# Head-Tail Joining Protein: Worked Problems in Binder Design

The target is the head-tail joining protein, a viral protein.

Target sequence: MSIFTDAQRKTTEKIQQYGGALRVVRTSPVDEVTGTGGVDTIVGSGKAIQTEYSTRAIDGDKIKVGDKRLLVEASVVLQEDDKVQFAGKIWTVKRIEELNLDGNTRIFAKVQVRA

Starting binder sequence: EDIFERIERALAELLRGLPSDDELRKAARNIVLIVLAFVSPDARLSEPEAKILKDLRDEVKREMDKTDDPEEKEILRIAYKLFDLAVELYEEQQ

Here is the predicted structure of the unmutated complex.
């Protein structure tokens, strides 16, 4: 039964095989005294698969028209309001649902993003 | 019958018969988690997701043909059914 005893590795391999590049962008704090900071840097990268919300799920409140759902490999660390580059666009992370085995091992994340 | 209902029944079948063997039980739970990651009434399956599901279906079939353990075969039979239903869901959404 080796195919499923390491779900994290297996799903990561598949997302990497079929997914697109995702880059996490973070803006450094601005030092008001020196005027330094406020610089965008890439702080993480990995692969993700884009999908769509169903029409019935789009309520204009939690899920808005144009929102996308990403399946993001476990190696990518995300927080709400992070910016990500994916599919030639900049997206804001609105919600993250991590899928964990036994509460400890991340398998991947389902991520709602908004341009 | 609605494909989501067929998938729900197959998931319930798998969870009702969880094996006492730790590795087989872990594998059965992982199958459930993977299916639930891809199958949702709130989202449509994408072409890359369908490719993953087809690959997983084929891998399950290969493992099913290799094993002589009847408990493992039963878990893999249900897993094959689940991934095949998920592929059917993708095709229905097209």
């Amino acid at each position: 039964m080796s195919i499923f005893t390491d779900a994290q590795r297996k799903t990561t391999e598949k997302i990497q095989q079929y997914g697109g590049a995702l880059r996490v962008v973070r803006t450094s704090p601005v030092d008001e005294v020196t005027g330094t900071g406020g610089v965008d840097t890439i702080v993480g990268s990995g692969k993700a698969i884009q999908t769509e919300y169903s029409t019935r799920a789009i309520d204009g409140d939690k899920i808005k028209v144009g929102d996308k759902r990403l399946l993001v490999e476990a190696s990518v660390v995300l927080q709400e309001d992070d910016k990500v580059q994916f599919a030639g666009k900049i997206w804001t992370v609105k919600r993250i649902e991590e899928l964990n085995l036994d509460g400890n091992t991340r398998i991947f994340a389902k991520v709602q993003v908004r341009a | 019958e609605d494909i989501f209902e067929r998938i729900e029944r197959a998931l319930a079948e798998l969870l009702r018969g969880l094996p006492s063997d730790d590795e087989l039980r872990k594998a059965a739970r992982n199958i459930v988690l993977i299916v639930l990651a891809f199958v949702s009434p709130d989202a449509r399956l994408s072409e890359p997701e369908a490719k993953i599901l087809k690959d997983l279906r084929d891998e399950v079939k290969r493992e099913m043909d290799k094993t002589d353990d009847p408990e493992e075969k039963e878990i893999l039979r249900i897993a094959y059914k689940l991934f095949d239903l998920a592929v059917e869901l993708y095709e229905e959404q097209q």

Every structure here is a computer model, and every gain or loss comes from comparing predicted interfaces; nothing has been measured.

## The third helix and the loop before it

On the binder's third helix, Leu56 rests against the target's Phe4 and Lys10, while Glu59 forms salt bridges with the target's Lys10 and Lys14. Does L56I/E59R improve binding, or is it a liability?

Result: It's a liability, with a large predicted loss, and the baseline stays as it is. The model gives no trustworthy placement for the variant, so its new contacts can't be read. One likely reason is that E59R puts a positive charge where a negative one had been pairing with two lysines. The share due to L56I is unknown.

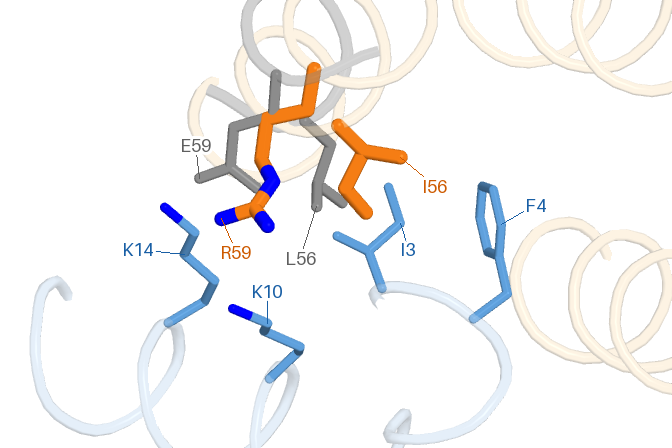
Close-up of L56I/E59R, with the old side chains in gray, the new ones in orange and the target's Ile3, Phe4, Lys10 and Lys14 in blue. In every panel, a dashed line is a polar contact in that particular model; the text follows the consensus of the predictions, so the two can differ.

In the loop before that helix, Pro41 makes backbone hydrogen bonds to the target's Ser54 and Arg56, and Leu45 lightly touches the target's Thr51. Should P41W/L45H be avoided?

Result: Yes, predicted binding drops sharply, and neither mutation is kept. Again the model can't place the variant reliably, so no contacts explain the fall. Tryptophan is far bulkier than proline and may not fit this loop, but the two mutations can't be separated.

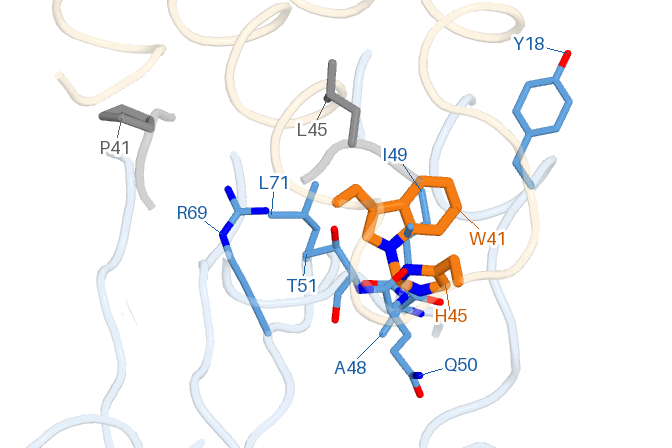
Close-up of P41W/L45H, laid onto the earlier design's pose, with the target's Tyr18, Ala48, Ile49, Gln50, Thr51, Arg69 and Leu71.

Ile34, on the second helix, sits against the target's Phe4 and Thr11. Ala43, in the loop, sits against the target's Arg69. True or false: I34S/A43I would cost the binder some of its binding to the target.

Result: True, and the predicted loss is large; the baseline is unchanged. Ile43 still meets Arg69, but Ser34 only grazes the target's Gln8 and Thr11. The binder's Lys26 and Arg29 also lose their polar links to the target's Thr5 and Asp102. A small polar serine probably covers the target's nonpolar surface poorly, though this round alone can't say which mutation does the harm.

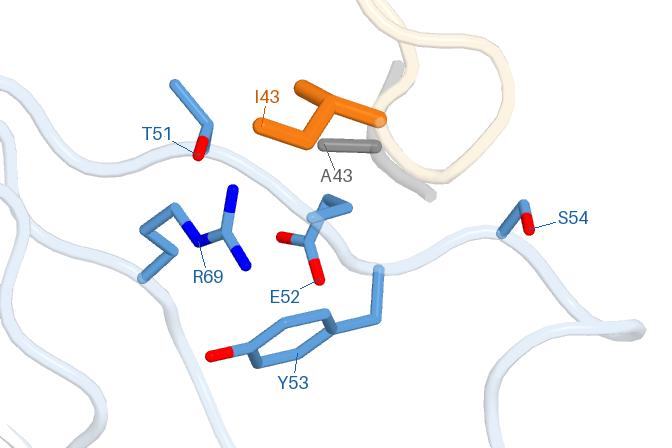
Close-up of A43I, with the target's Thr51, Glu52, Tyr53, Ser54 and Arg69.

## Around the target's Phe4 and Leu71

Two binder residues, Ile31 on the second helix and Val60 on the third, both press on the target's Phe4. Does the pair I31Y/V60A strengthen the interface or weaken it?

Result: It weakens it, by a plain predicted margin, so the baseline holds. Tyr31 reaches both Ile3 and Phe4 of the target, but Ala60 only brushes Ile3, and the binder's Ile34 loses its contact with Phe4. Alanine's smaller side chain may leave Phe4 less well covered, though the tyrosine could also be at fault.

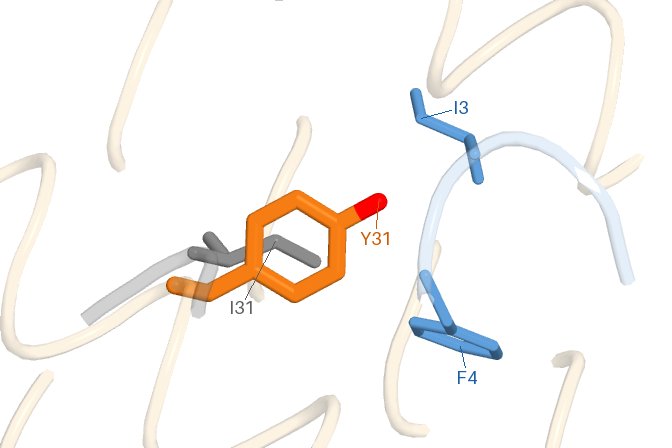
Close-up of I31Y, with the target's Ile3 and Phe4.

Phe38, on the second helix, lies against the target's Leu71. Glu72, on the fourth helix, touches the target's Met1 and hydrogen-bonds to its backbone. Is F38V/E72D a change to avoid?

Result: Yes, the predicted drop is large, and the baseline stands. No reliable placement comes out of the model, so the contacts can't say why. Both new side chains are shorter than the old ones and may fall short of the target, but that is a guess from size alone.

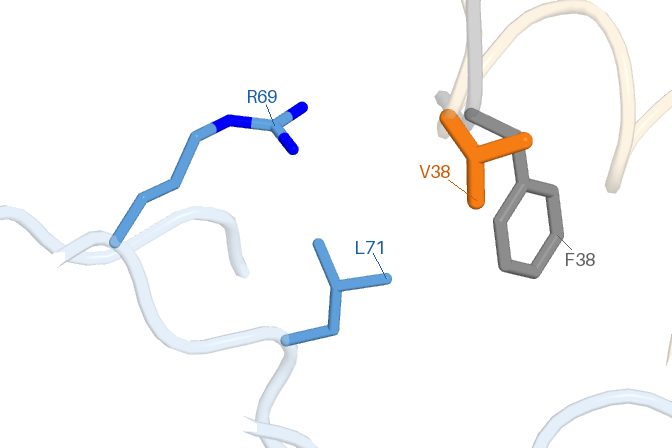
Close-up of F38V, with the target's Arg69 and Leu71.

Now A43I is tried by itself. In the baseline, Ala43 touches only the target's Arg69. True or false: this mutation costs the binder some of its binding.

Result: False; the model predicts a plain gain, and A43I joins the baseline. Ile43 now meets the target's Thr51, Tyr53 and Arg69. Some polar links disappear, including the salt bridge from the binder's Arg29 to the target's Asp102. The larger nonpolar side chain probably gains by covering more of the target. The result also makes I34S the likelier culprit in the earlier pairing.

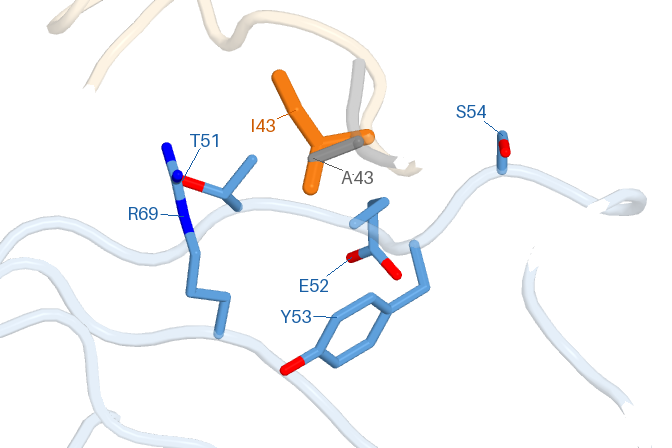
Close-up of A43I, with the target's Thr51, Glu52, Tyr53, Ser54 and Arg69.

Phe38 still lies against the target's Leu71, and Lys51, on the third helix, touches the target's Tyr18. Does F38M/K51N improve binding, or is it a liability?

Result: It improves predicted binding plainly, and both mutations are carried forward. The contacts don't readily explain it: Met38 only skims the target's Arg69 and Phe108, and Asn51 simply keeps Tyr18. Nearby, the binder's Ala37 picks up the target's Leu99. Credit can't be divided between the two.

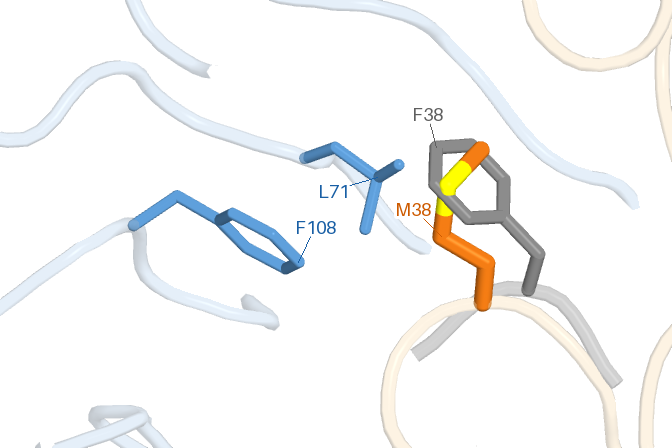
Close-up of F38M, with the target's Leu71 and Phe108.

Ile31 touches the target's Phe4. Glu49, on the third helix, does more: it touches the target's Ile49, Thr51 and Leu71, hydrogen-bonds to Thr51 and forms a salt bridge with Arg69. Should I31Y/E49G be avoided?

Result: Yes, a large loss is predicted, and the baseline remains. Tyr31 keeps Phe4 and adds a hydrogen bond to the backbone of the target's Ile3, whereas Gly49 only grazes the target's Ile49. Glycine has no side chain to replace glutamate's charge or its contacts, which probably matters here, although I31Y has now been part of two losing pairs.

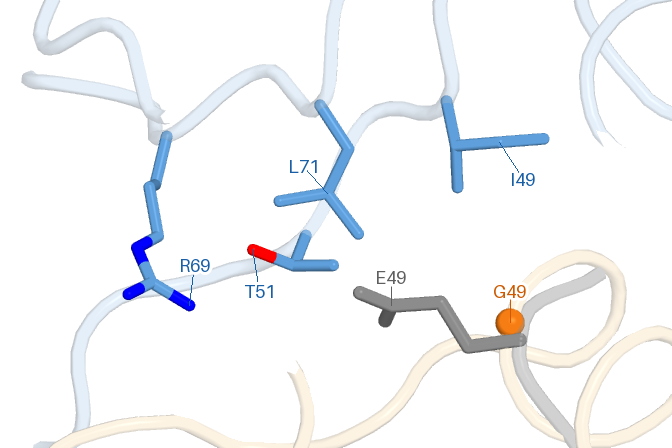
Close-up of E49G, with the target's Ile49, Thr51, Arg69 and Leu71.

## The loop and the third helix again

Asp42, in the binder's loop, makes backbone hydrogen bonds to the target's Ser54, a salt bridge with Arg56 and a contact with Ala57. Ile31 still covers the target's Phe4. True or false: I31T/D42N would weaken the binder's hold.

Result: True, by a plain predicted margin, and the baseline is kept. Asn42 retains the backbone bonds and the contact with Ala57 but loses the salt bridge, as expected for an uncharged side chain. Thr31 now only skims Phe4. Either change could contribute.

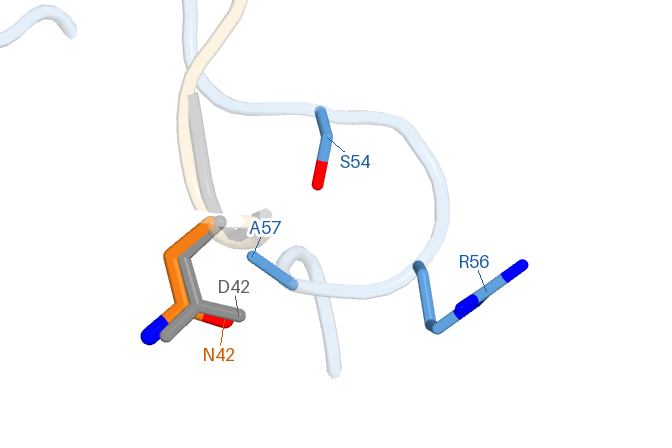
Close-up of D42N, with the target's Ser54, Arg56 and Ala57.

Glu59 holds the target's Lys10 and Lys14 through salt bridges, and Leu76, on the fourth helix, rests on the target's Met1. Does E59F/L76F help the binder or hurt it?

Result: It hurts, with a large predicted loss, so the baseline is untouched. Phe59 makes only light contact with the target's Ile3 and Lys10, while Phe76 moves onto Ile3. Phenylalanine carries no charge to pair with the lysines, a likely part of the cost, though L76F is not cleared.

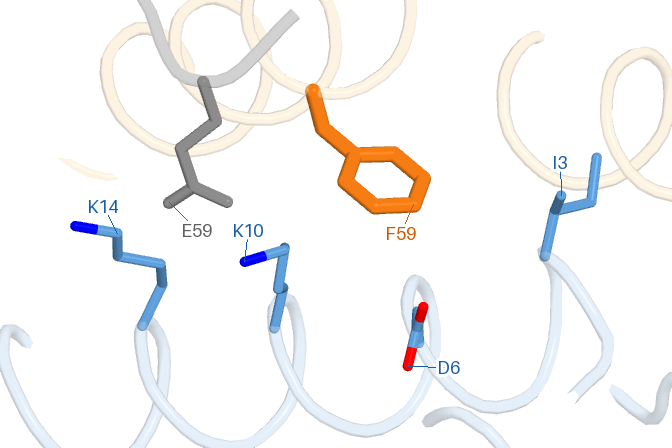
Close-up of E59F, with the target's Ile3, Asp6, Lys10 and Lys14.

Leu24, on the second helix, touches the target's Met1, and Pro48, at the start of the third, touches the target's Ile49. Should L24Y/P48D be avoided?

Result: Yes, the predicted fall is large, and the baseline stays. The contacts don't show why: Tyr24 keeps Met1, and Asp48 keeps Ile49 while adding Tyr18. Placing a charged side chain against a nonpolar isoleucine is a plausible cost, but the pair hides which mutation matters more.

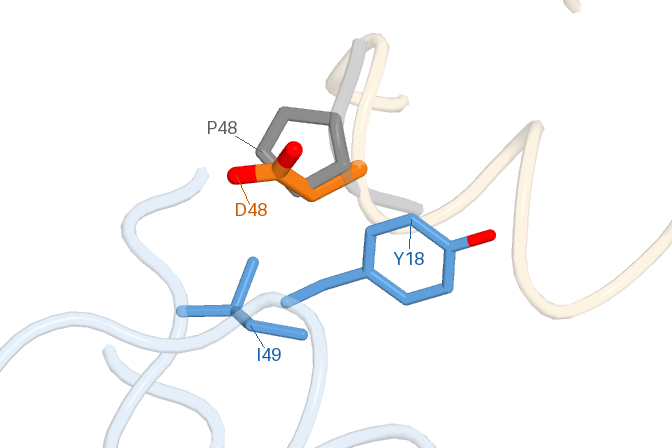
Close-up of P48D, with the target's Tyr18 and Ile49.

Asp55, on the third helix, forms a salt bridge with the target's Lys14, hydrogen-bonds to Tyr18 and touches both. True or false: D55S, made alone, would lose some of the binding.

Result: True, and the predicted loss is large, so Asp55 stays. Ser55 still hydrogen-bonds to Lys14 but no longer reaches Tyr18. Serine is shorter and uncharged, so it likely makes a weaker partner for the lysine. With no second mutation, the loss belongs to this one.

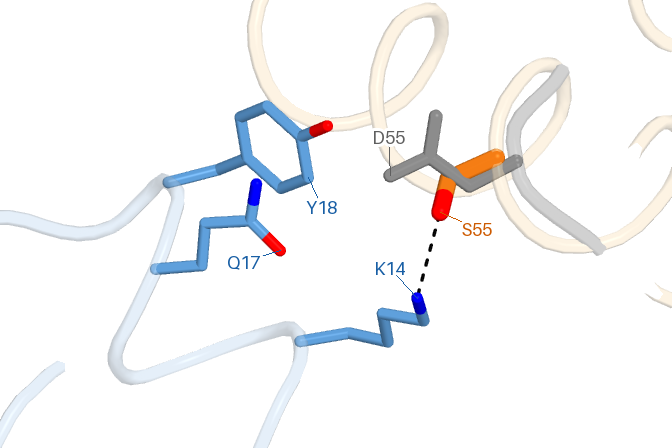
Close-up of D55S, with the target's Lys14, Gln17 and Tyr18.

## The second helix and its neighbors

Arg29, on the second helix, currently has no steady contact with the target. Leu56 touches the target's Phe4 and Lys10. Is R29I/L56F an improvement or a liability?

Result: It's an improvement, by a plain predicted margin, and both mutations enter the baseline. Ile29 still finds no steady partner, while Phe56 keeps Phe4 and Lys10 and adds Lys14. The larger aromatic side chain probably covers more of the target, but R29I may also contribute.

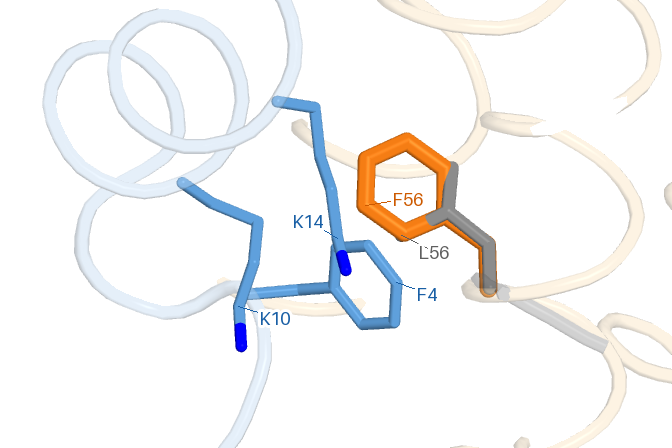
Close-up of L56F, with the target's Phe4, Lys10 and Lys14.

Ala37, on the second helix, touches the target's Phe108. Should A37S be avoided?

Result: Not necessarily; it's predicted to be neutral, and the baseline keeps alanine. Position 37 gains a backbone hydrogen bond to the target's Arg69 and a contact with Lys110, yet the extra contacts bring no clear benefit. The model doesn't show why.

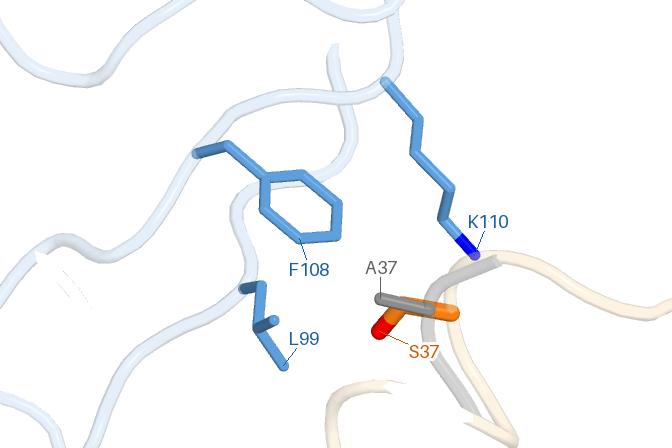
Close-up of A37S, with the target's Leu99, Phe108 and Lys110.

Leu36 lightly touches the target's Lys110, and Pro48 rests on the target's Ile49. True or false: L36Q/P48V would cost the binder some binding.

Result: True; the predicted loss is plain, and the baseline holds. Gln36 touches Lys110 as lightly as before, and Val48 even adds Tyr18, so the mutated positions don't explain the result. Elsewhere, the binder's Arg44 loses the target's Ser54, and Glu49 loses Leu71.

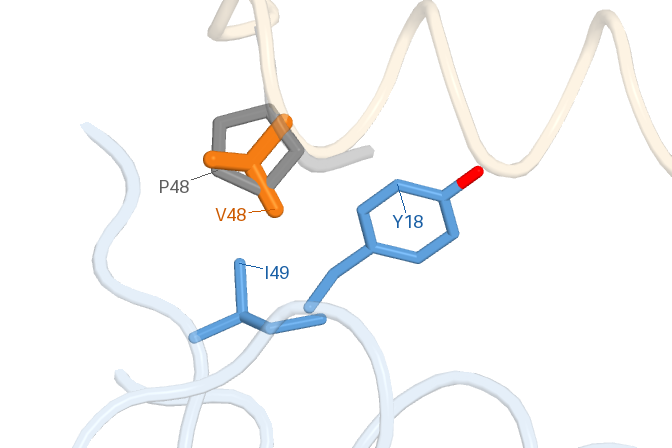
Close-up of P48V, with the target's Tyr18 and Ile49.

Asn30 hydrogen-bonds to the backbone of the target's Phe4 and touches Ala7. Leu33 makes light contact with the target's Leu99, Leu101 and Ile107. Does N30V/L33G improve binding, or does it get in the way?

Result: It improves predicted binding plainly, and both mutations are carried forward. Val30 now touches the target's Ile3, Phe4 and Ala7, and the binder's Lys26 gains Ile3 and Phe4. Gly33 still grazes Leu99 and Leu101. A nonpolar valine probably suits this nonpolar patch better than asparagine; the part played by L33G is unclear.

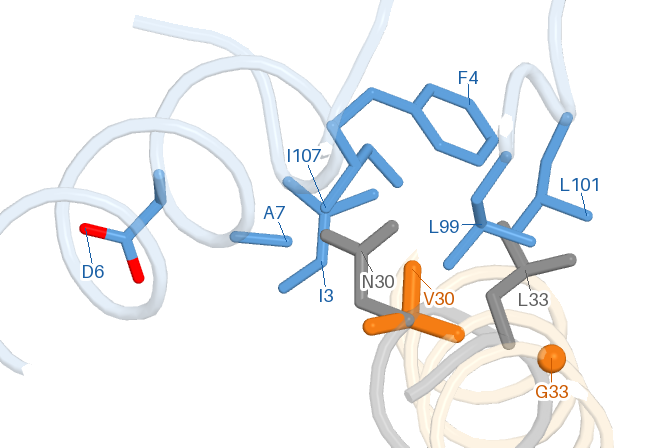
Close-up of N30V/L33G, with the target's Ile3, Phe4, Asp6, Ala7, Leu99, Leu101 and Ile107.

Gly33 grazes the target's Leu99 and Leu101, while Met38 touches Leu71 and makes a backbone hydrogen bond to Arg69. Should G33L/M38F, which restores both starting residues, be avoided?

Result: Yes, predicted binding drops plainly, and the baseline is unchanged. Leu33 does contact Leu99 and Leu101 more firmly, and Phe38 keeps Leu71, but the backbone bond to Arg69 is gone. The binder's Lys26, Val30 and Ala37 each lose a contact too. Perhaps the bulkier side chains disturb their neighbors.

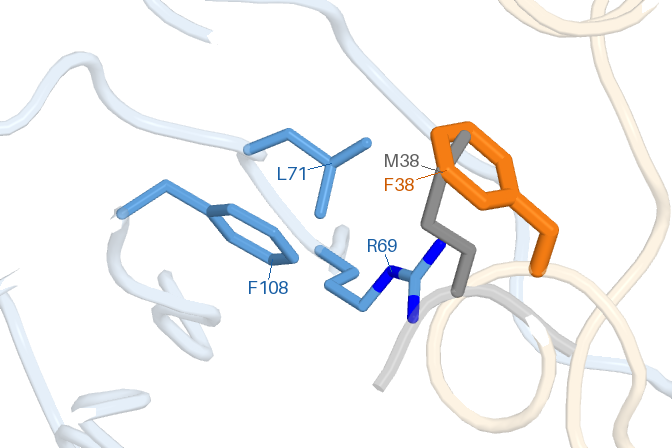
Close-up of M38F, with the target's Arg69, Leu71 and Phe108.

Ile52, on the third helix, touches the target's Lys14 and Tyr18. Asp55 binds the same two residues, with a salt bridge to the lysine. True or false: binding would suffer from I52R/D55N.

Result: True, with a large predicted loss, and neither mutation is kept. The variant has no dependable placement, so its contacts are unknown. Together the mutations add a positive charge and remove a negative one near Lys14, a likely mismatch.

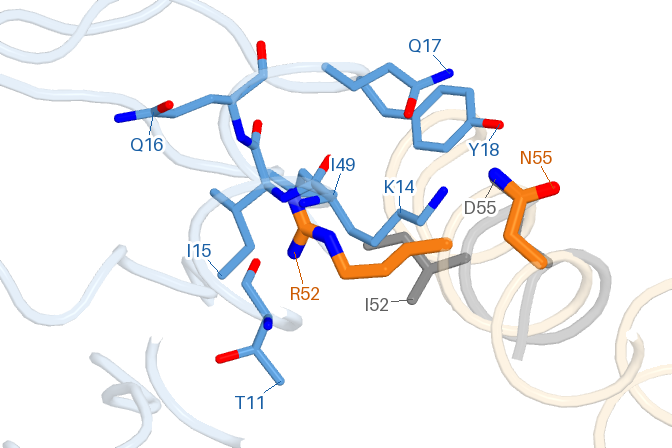
Close-up of I52R/D55N, laid onto the earlier design's pose, with the target's Thr11, Lys14, Ile15, Gln16, Gln17, Tyr18 and Ile49.

Glu23 lightly touches the target's Ile3, and Ile34 lightly touches Thr11 and Leu99. Does E23K/I34V help, or is it a liability?

Result: Neither; it's predicted to be neutral, and the baseline stays. Lys23 sits more firmly on Ile3, while Val34 keeps only a light touch on Leu99. Valine is nonpolar like isoleucine and only slightly smaller, which may be why little changes.

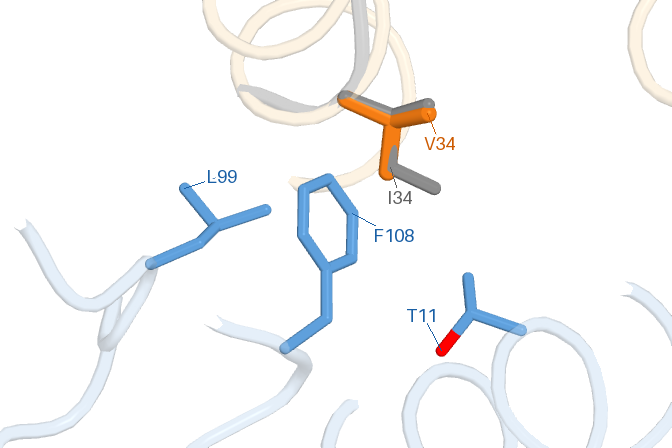
Close-up of I34V, with the target's Thr11, Leu99 and Phe108.

## The whole interface

The best design overall is the baseline set by N30V/L33G. It also carries A43I, F38M, K51N, R29I and L56F, and is predicted to bind far better than the starting design.

Final binder sequence: EDIFERIERALAELLRGLPSDDELRKAAIVIVGIVLAMVSPDIRLSEPEANILKDFRDEVKREMDKTDDPEEKEILRIAYKLFDLAVELYEEQQ

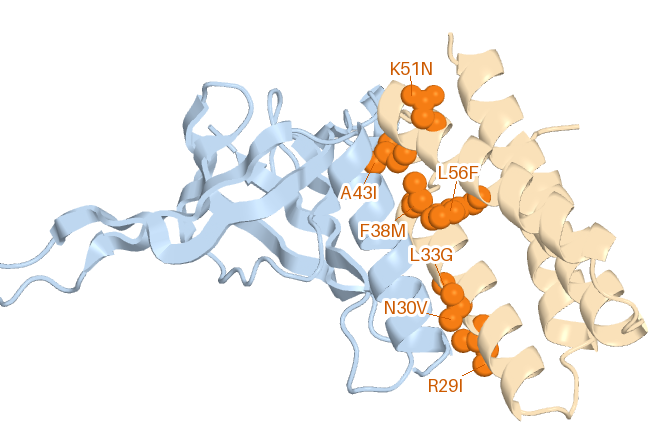
The whole final complex, with the target in pale blue, the binder in pale orange and the side chains that differ from the start as orange spheres.

## What this target wants from a binder

The predictions favor acids on the third helix, facing the target's Lys10 and Lys14. Asp55 has the clearest case, since D55S alone brings a large loss. Glu59 looks similar, as arginine and phenylalanine both fail there, though always beside another mutation. Glu49 and Asp42, which pair with the target's Arg69 and Arg56, are probably worth keeping on the same terms. Avoid adding positive charge near the two lysines.

Nonpolar side chains are favored elsewhere. Isoleucine at position 43 is the one gain a single mutation isolates. Valine at 30 and phenylalanine at 56 arrive in winning pairs and touch the target's N-terminal helix. Position 34 accepts valine but seems to reject serine. Ile31 is best left alone, since tyrosine and threonine appear only in losing pairs.

Some positions call for caution. Pro41 and Pro48 have no successful replacement, but every attempt is paired. Methionine at 38 and glycine at 33 do well in company, for reasons the contacts leave open. Position 37 takes alanine or serine equally well. And more contacts don't guarantee a better prediction, as A37S shows.